The starting design is a 114-residue nanobody, modelled against a Prevotella protein known as large polyvalent protein associated domain-containing protein, possibly just one domain of it.

Target: MMETLGVQPLRKGQRITENRLTENLRAYLSACFPEATFDVRCTYTAFGRDIVWSGSPDRLDVSEAVAVMQGDAWECRSAEDGQTYTSMIDNDFTRKYGKLGVCRFFDEG

Starting nanobody: QVQLQESGGGLVQAGGSLRLSCAASGSIADYLAMGWYRQAPGKQREFVAISYPVSKSDAGSVKGRFTISRDNAKNTVYLQMNSLEPEDTAVYYCNVVYGFVIYWGQGTQVTVSA

The two are predicted to dock like this:
Amino acid sequence: MMETLGVQPLRKGQRITENRLTENLRAYLSACFPEATFDVRCTYTAFGRDIVWSGSPDRLDVSEAVAVMQGDAWECRSAEDGQTYTSMIDNDFTRKYGKLGVCRFFDEG
Amino acid sequence: QVQLQESGGGLVQAGGSLRLSCAASGSIADYLAMGWYRQAPGKQREFVAISYPVSKSDAGSVKGRFTISRDNAKNTVYLQMNSLEPEDTAVYYCNVVYGFVIYWGQGTQVTVSA
């Protein structure tokens, strides 16, 4: 059985705002980690967030959950230098709910 | 997507024990925290416990009586319920959250008689 978190998706052509992105992220984190308390703070980078929490999840739990909202990794190999490069591109979730920029994770215990 | 199946519920006398299981299937189940909730008739669904797959840290609201554990090889989480009391009577649900969607199992009934 499935249910949504009550977060309204963006309409076609609508752009995410910084405030709505924060609201979406808070709702998501609260559902993923019901025993934790989150403080989500905007940073000086576009759509970047400092994510601060208390409770039992550690940094890896939180960062893996947040990865859904950071987009999908797209890897390509440059023909010239053979290096693998990664870009974060939109996925089905970020198209609907916004895409996070740079995030930092602070576990306060 | 993710599919969840609970099992292990039943009728037990107060002071008894039960072990609930929740099996997850699907391509992303290995990376999902799995939570247990319960809902008694006429009450709101309440959080019971959660198991995190990466940190091995687990959390629960019923200290000392319920223990959560995880078998990652089977994508299964267990809720060991000891010293059961009549107020523990409820339908127990497991869940995972992914991509703004909550995936719920069908629930398993636990009934604790006095």

Each chain is numbered sequentially, without an antibody numbering scheme. The binder's CDR3 and adjoining framework run along the target's N-terminus, making backbone hydrogen bonds to Met1, Glu3 and Leu5, while binder Phe100 rests among target Val7, Tyr28 and Tyr97. CDR2 covers the target's loop at Phe33 to Glu35 and the stretch from Ser56 to Asp61.

All structures and binding effects here are computed, not measured. Every replacement is made in the binder and judged against the incumbent, the best design so far.

In trial 1, does p.Val97Thr/p.Gly99Ala/p.Ile102Met help or hurt? Val97 touches target Ala31 and Cys32, Gly99 grazes Tyr28, Val68 and Phe93, and Ile102 lies along Glu3 and Leu5.

Result: Neither, by prediction. Thr97 and Met102 keep the old contacts, as such conservative changes might. Ala99 adds a backbone hydrogen bond to target Tyr28, without net gain. The incumbent stays.

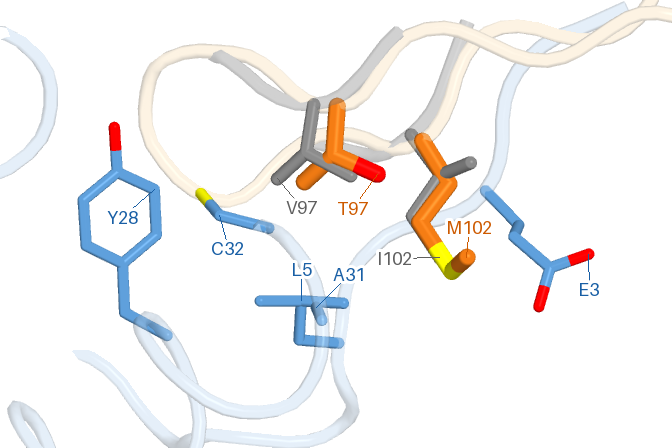
p.Ile102Met and p.Val97Thr near target Glu3, Leu5, Ala31 and Cys32, with old side chains gray, new ones orange and target residues blue. These views use one predicted model apiece and draw its polar contacts as dashes; the discussion ignores those that don't recur across predictions.

Does trial 2, p.Tyr52Leu, reduce affinity? Tyr52 lies against target Phe33, Ser56, Pro57 and Asp61 and hydrogen-bonds to Glu35.

Result: Yes, predicted affinity decreases. No reliable binding arrangement emerges; leucine probably cannot cover the surface that a ring does.

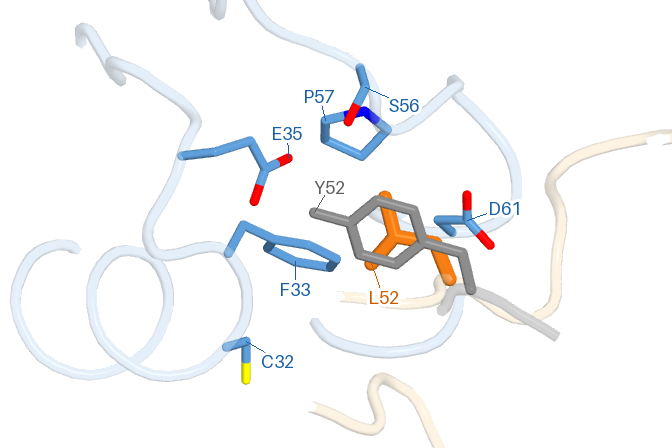
p.Tyr52Leu overlaid on the earlier pose, near target Phe33, Glu35 and Asp61.

Does trial 3, p.Val54Tyr/p.Tyr98Gln/p.Ile102Arg, make a better or a worse binder? Val54 touches target Leu60, Tyr98 meets Val68 and Phe93, and Ile102 pairs with the Glu3 backbone.

Result: A better binder, in the model, and all three replacements enter the incumbent. Tyr54 spreads across target Asp58, Leu60 and Asp61, Arg102 adds a hydrogen bond to the Ala31 backbone, and Gln98 holds no lasting contact. The longer reach at 54 and 102 may help, but credit cannot be divided.

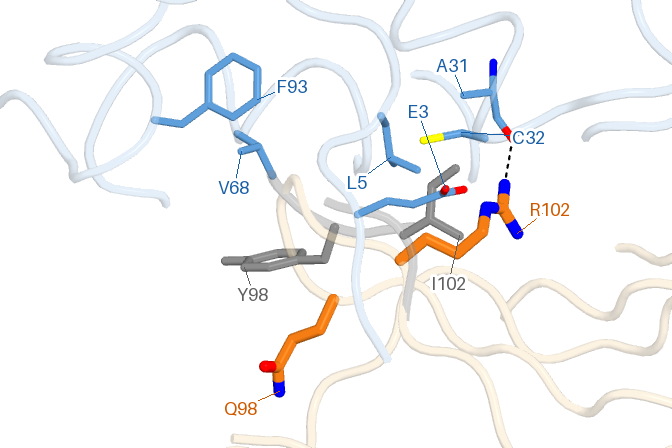
p.Ile102Arg and p.Tyr98Gln near target Glu3, Ala31, Val68 and Phe93.

Would binding be better or worse after trial 4, p.Leu32Met? Leu32 now touches target Cys32 and Ala65.

Result: Neither; it is predicted to be similar, and Leu32 stays. Methionine lets those contacts go, suggesting that they contribute little.

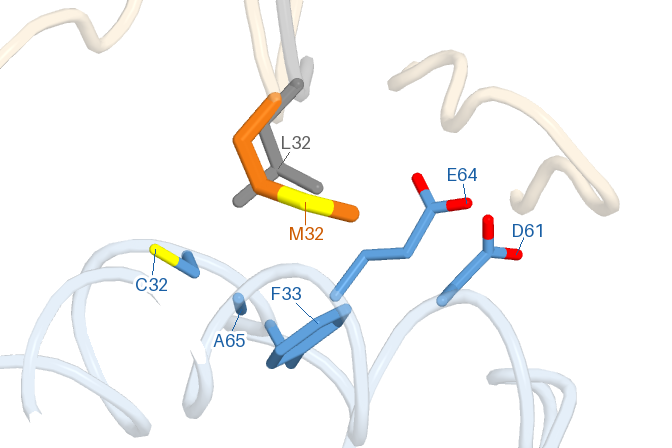
p.Leu32Met near target Cys32 and Ala65.

Is it true that trial 5, p.Tyr52Phe, leaves binding unaffected? Tyr52 now touches target Cys32, Phe33 and Asp61 and hydrogen-bonds to the Cys32 backbone.

Result: No, predicted binding rises, and Phe52 joins the incumbent. The binder shifts, setting the ring against target Cys32, Phe33, Glu64, Ala65 and Val68, and bringing binder Tyr31 onto target Asp92. Without a hydroxyl needing a partner, the ring can probably settle on this largely nonpolar patch.

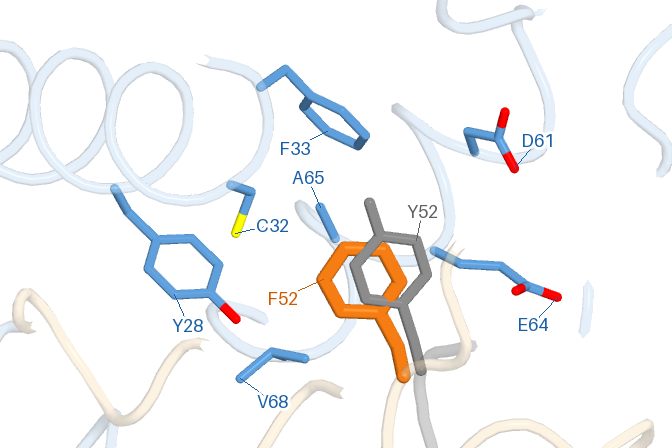
p.Tyr52Phe, with the old binder overlaid on the new pose, near target Phe33, Ala65 and Val68.

Does trial 6, p.Ser57Thr, sacrifice binding strength? Ser57 has no persistent partner on the target.

Result: No, predicted strength is preserved. Threonine only brushes target Glu64, so its extra methyl seems to matter little. Ser57 stays.

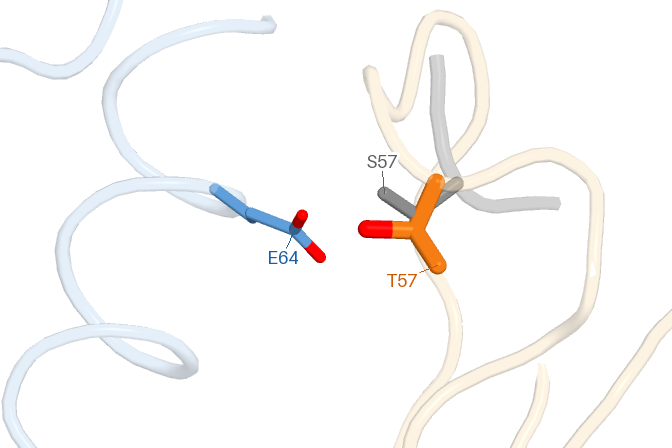
p.Ser57Thr near target Glu64.

In trial 7, does p.Pro53Arg/p.Ser57Thr/p.Val101Ser help or hurt? Pro53 touches target Val68 and Val101 touches Met2, while Ser57 is free.

Result: It hurts, by prediction. Arg53 forms a salt bridge with target Glu64, Thr57 bonds to Ser56, and Ser101 still meets Met2. However, the binder moves and its Tyr31 leaves target Asp92. Since Thr57 alone is neutral, suspicion falls on the other two.

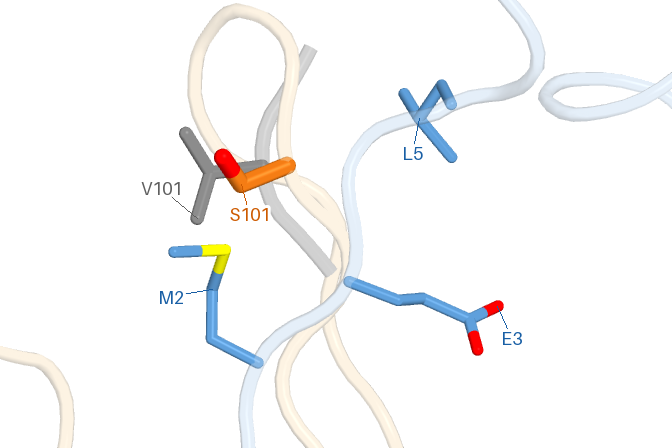
p.Val101Ser, with the old binder overlaid on the new pose, near target Met2.

Does trial 8, p.Tyr31Leu, reduce affinity? Tyr31 rests on target Asp92 and Phe93.

Result: Yes, computed affinity decreases. Leu31 makes no lasting contact, probably lacking the reach and flat face of tyrosine.

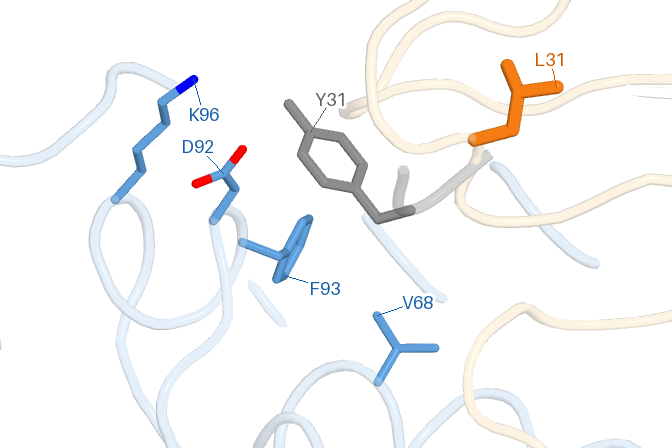
p.Tyr31Leu near target Asp92 and Phe93.

Does trial 9, p.Phe100Val, give a better or a worse binder? Phe100 sits among target Val7, Asn24, Ala27, Tyr28, Phe93 and Tyr97, and its backbone bonds to Leu5.

Result: A worse binder, as modelled. Valine retains only target Val7, Tyr28 and Tyr97 and loses the backbone bond. It seems too small for this aromatic pocket.

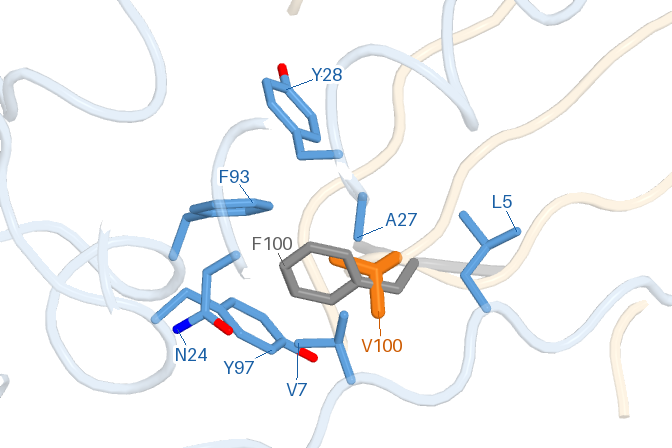
p.Phe100Val among target Val7, Tyr28, Phe93 and Tyr97.

Would binding be better or worse after trial 10, p.Val101Gly? Val101 leans on target Met2.

Result: Much worse, the prediction says. Glycine merely skims target Glu3 and Leu5, and the binder shifts. Valine favors an extended backbone, so glycine may loosen CDR3 as well as removing a contact.

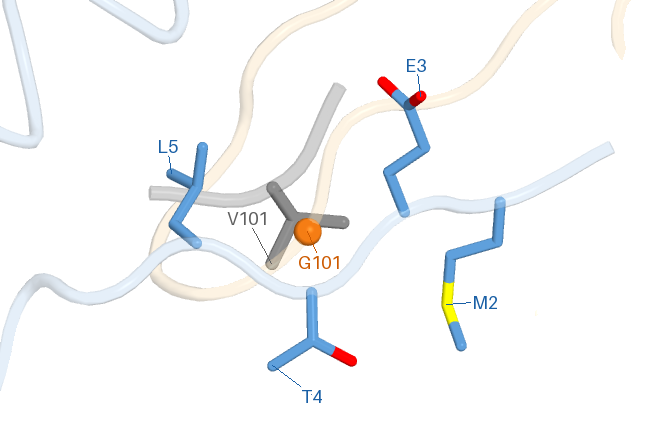
p.Val101Gly near target Met2, Glu3 and Leu5.

Is it true that trial 11, p.Tyr103Trp, leaves binding unaffected? Tyr103 also leans on target Met2.

Result: No, predicted binding drops sharply, and no dependable pose is found. The larger ring may not fit, though one contact hardly explains so large a loss.

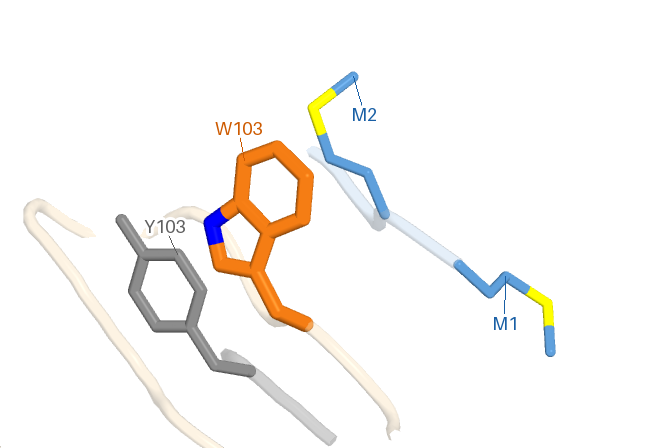
p.Tyr103Trp near target Met1 and Met2.

Does trial 12, p.Phe52Asn/p.Tyr54Phe/p.Tyr103Gln, sacrifice strength? Phe52 covers the target patch between Phe33 and Val68, Tyr54 touches Val68 and Asn91, and Tyr103 touches Met2.

Result: Yes, modelled strength falls. Asn52 keeps only target Cys32 and Phe33, Phe54 moves to Leu60, Asp61 and Glu64, and Gln103 stays on Met2. The binder shifts, pulling its Tyr31 off its partners. Losing the ring at 52 is a plausible cause, but is not isolated here.

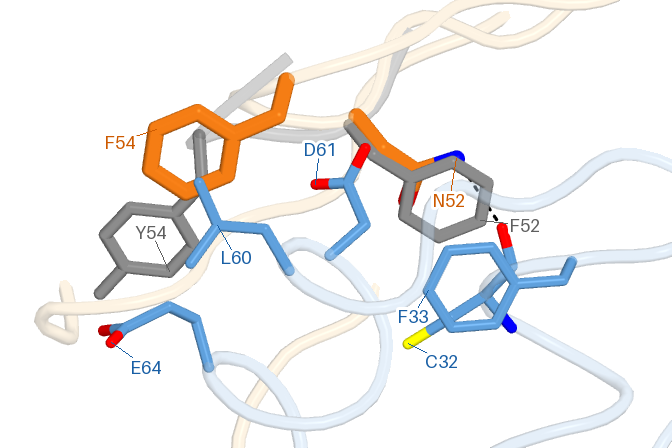
p.Phe52Asn and p.Tyr54Phe, with the old binder overlaid on the new pose, near target Cys32, Phe33 and Asp61.

In trial 13, does p.Tyr31Ile help or hurt? Tyr31's target partners are Asp92 and Phe93.

Result: It is predicted to hurt greatly. Isoleucine, like leucine, fails to hold them, and a new salt bridge from binder Asp30 to target Lys96 does not compensate. Being hydrophobic is apparently not enough here.

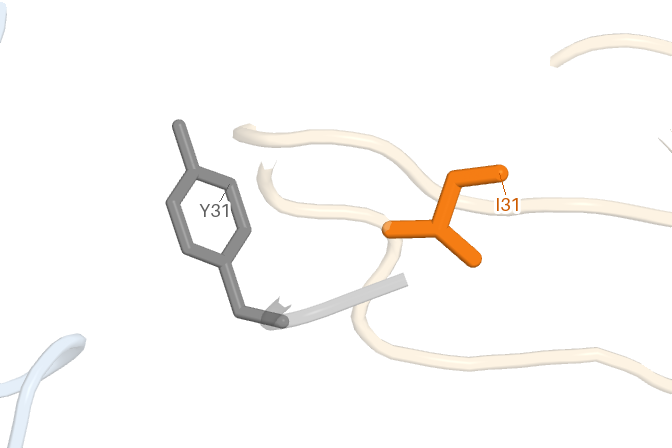
p.Tyr31Ile, with the old binder overlaid on the new pose and no target residue near enough to draw.

Does trial 14, p.Tyr54Gln/p.Ser55Gly/p.Phe100Met, reduce affinity? Tyr54 touches target Val68 and Asn91, Ser55 hydrogen-bonds to Glu64, and Phe100 fills the pocket by Tyr28.

Result: Yes, predicted affinity decreases. Met100 preserves the pocket contacts, whereas Gln54 loses its partners and Gly55 its hydrogen bond. That points toward CDR2, without clearing methionine.

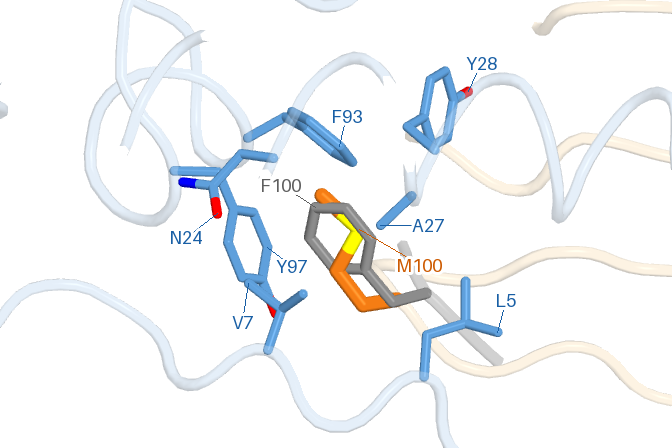
p.Phe100Met among target Leu5, Val7, Tyr28, Phe93 and Tyr97.

Does trial 15, p.Phe52Leu, make a better or a worse binder? Phe52 contacts target Cys32, Phe33, Glu64, Ala65 and Val68.

Result: A far worse binder, by computation. Leu52 reaches only target Phe33 and Asp61, and the shifted binder loses its Tyr31 contacts. As in trial 2, leucine seems a poor substitute for a ring.

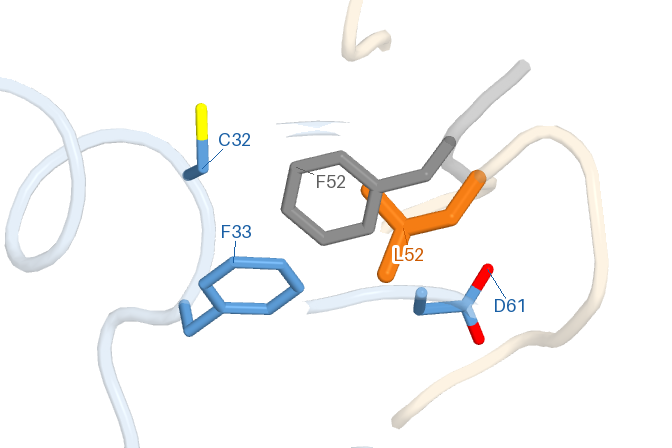
p.Phe52Leu, with the old binder overlaid on the new pose, near target Phe33 and Asp61.

Would binding be better or worse after trial 16, p.Tyr31Arg? Tyr31 lies against the target's acidic Asp92 and aromatic Phe93.

Result: Far worse, in the prediction, with no trustworthy pose. Arginine offers length and a complementary charge, but this spot appears to prefer a ring.

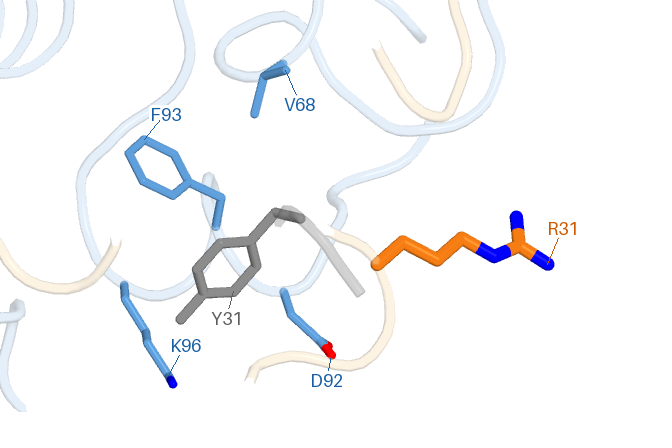
p.Tyr31Arg overlaid on the earlier pose, near target Asp92, Phe93 and Lys96.

Is it true that trial 17, p.Asp30Leu, leaves binding unaffected? Asp30 sits close to target Asp92, which carries the same charge.

Result: No, predicted binding drops steeply. Leu30 finds no partner, the binder moves, and its Tyr31 comes off target Asp92 and Phe93. Removing a repulsion would ordinarily help; perhaps aspartate supports the shape of CDR1.

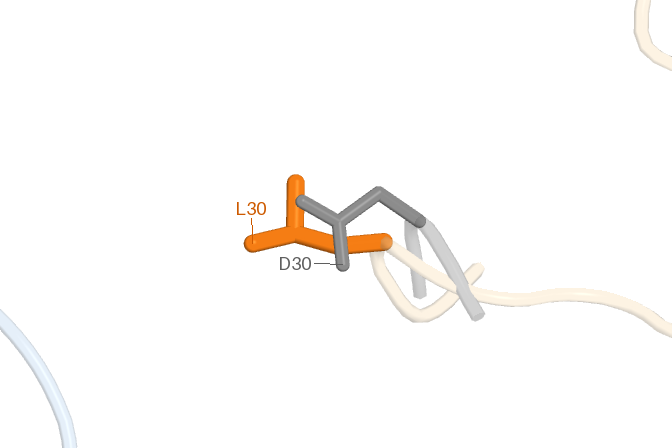
p.Asp30Leu, with the old binder overlaid on the new pose and no target residue near enough to draw.

Does trial 18, p.Arg102Ser, sacrifice strength? Arg102 has a salt bridge and a backbone bond with target Glu3, bonds to the Ala31 backbone and touches Pro34.

Result: No, predicted strength improves, and Ser102 joins the incumbent. Serine only grazes target Ala31, and binder Tyr103 leaves target Met2, while binder Asp30 and Trp104 gain contact with target Asp92 and Pro34, respectively. A small side chain may allow closer seating, though the contacts do not fully explain the gain.

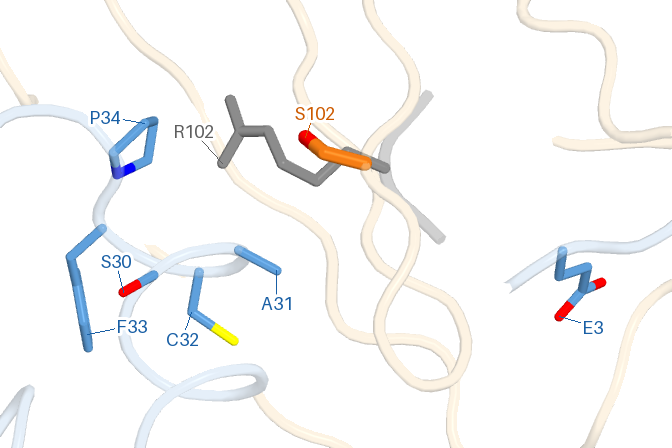
p.Arg102Ser near target Glu3, Ala31 and Pro34.

In trial 19, does p.Phe52Arg help or hurt? Phe52 now touches target Tyr28 as well as Cys32, Phe33, Glu64, Ala65 and Val68.

Result: It hurts, as modelled. The binder adopts a different pose, with Arg52 forming a salt bridge to target Glu35 and leaving Ala65 and Val68. The charge pair apparently cannot repay the lost packing.

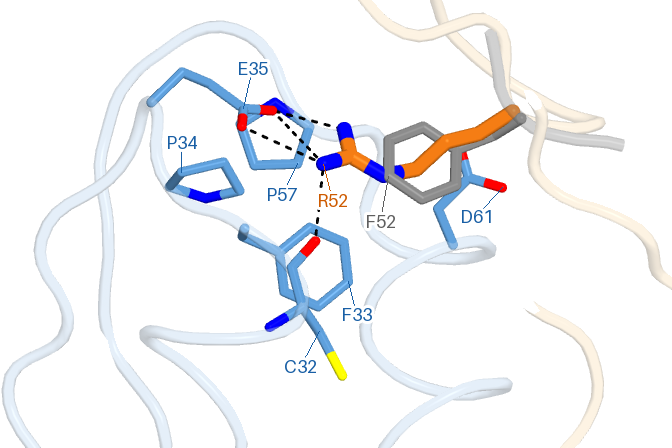
p.Phe52Arg, with the old binder overlaid on the new pose, near target Phe33, Glu35 and Asp61.

The best design overall comes from trial 18 and carries p.Tyr52Phe/p.Val54Tyr/p.Tyr98Gln/p.Ile102Ser. It is predicted to bind far better than the start, with a confidently modelled interface.

Final nanobody: QVQLQESGGGLVQAGGSLRLSCAASGSIADYLAMGWYRQAPGKQREFVAISFPYSKSDAGSVKGRFTISRDNAKNTVYLQMNSLEPEDTAVYYCNVVQGFVSYWGQGTQVTVSA

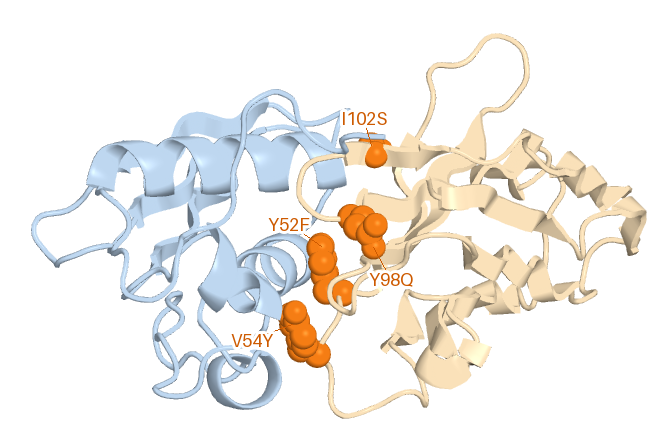
The final complex, with the target pale blue, the binder pale orange and side chains that differ from the start as orange spheres.

What does this target want? The predictions favor aromatic rings at three binder positions: Phe52 against target Phe33, Ala65 and Val68; Phe100 in the pocket of Val7, Tyr28, Phe93 and Tyr97; and Tyr31 on Asp92 and Phe93. Binder Tyr54 adds contact with target Val68 and Asn91, though it is never tested alone. In the framework, Tyr37, Phe47 and Trp104 meet the target's Phe33 to Glu35 loop, while Arg45 pairs with target Glu35 and Lys63 with Asp58 and Asp61.

They also favor serine over arginine at binder position 102, and keeping Asp30 despite its like-charged neighbor. Val101 and Tyr103 lack steady contacts in the final model, yet glycine and tryptophan, respectively, are costly there in the earlier incumbent. Above all, the predictions argue against trading the rings at 31, 52 and 100 for branched aliphatic side chains, or those at 31 and 52 for arginine, even with an acidic target residue nearby.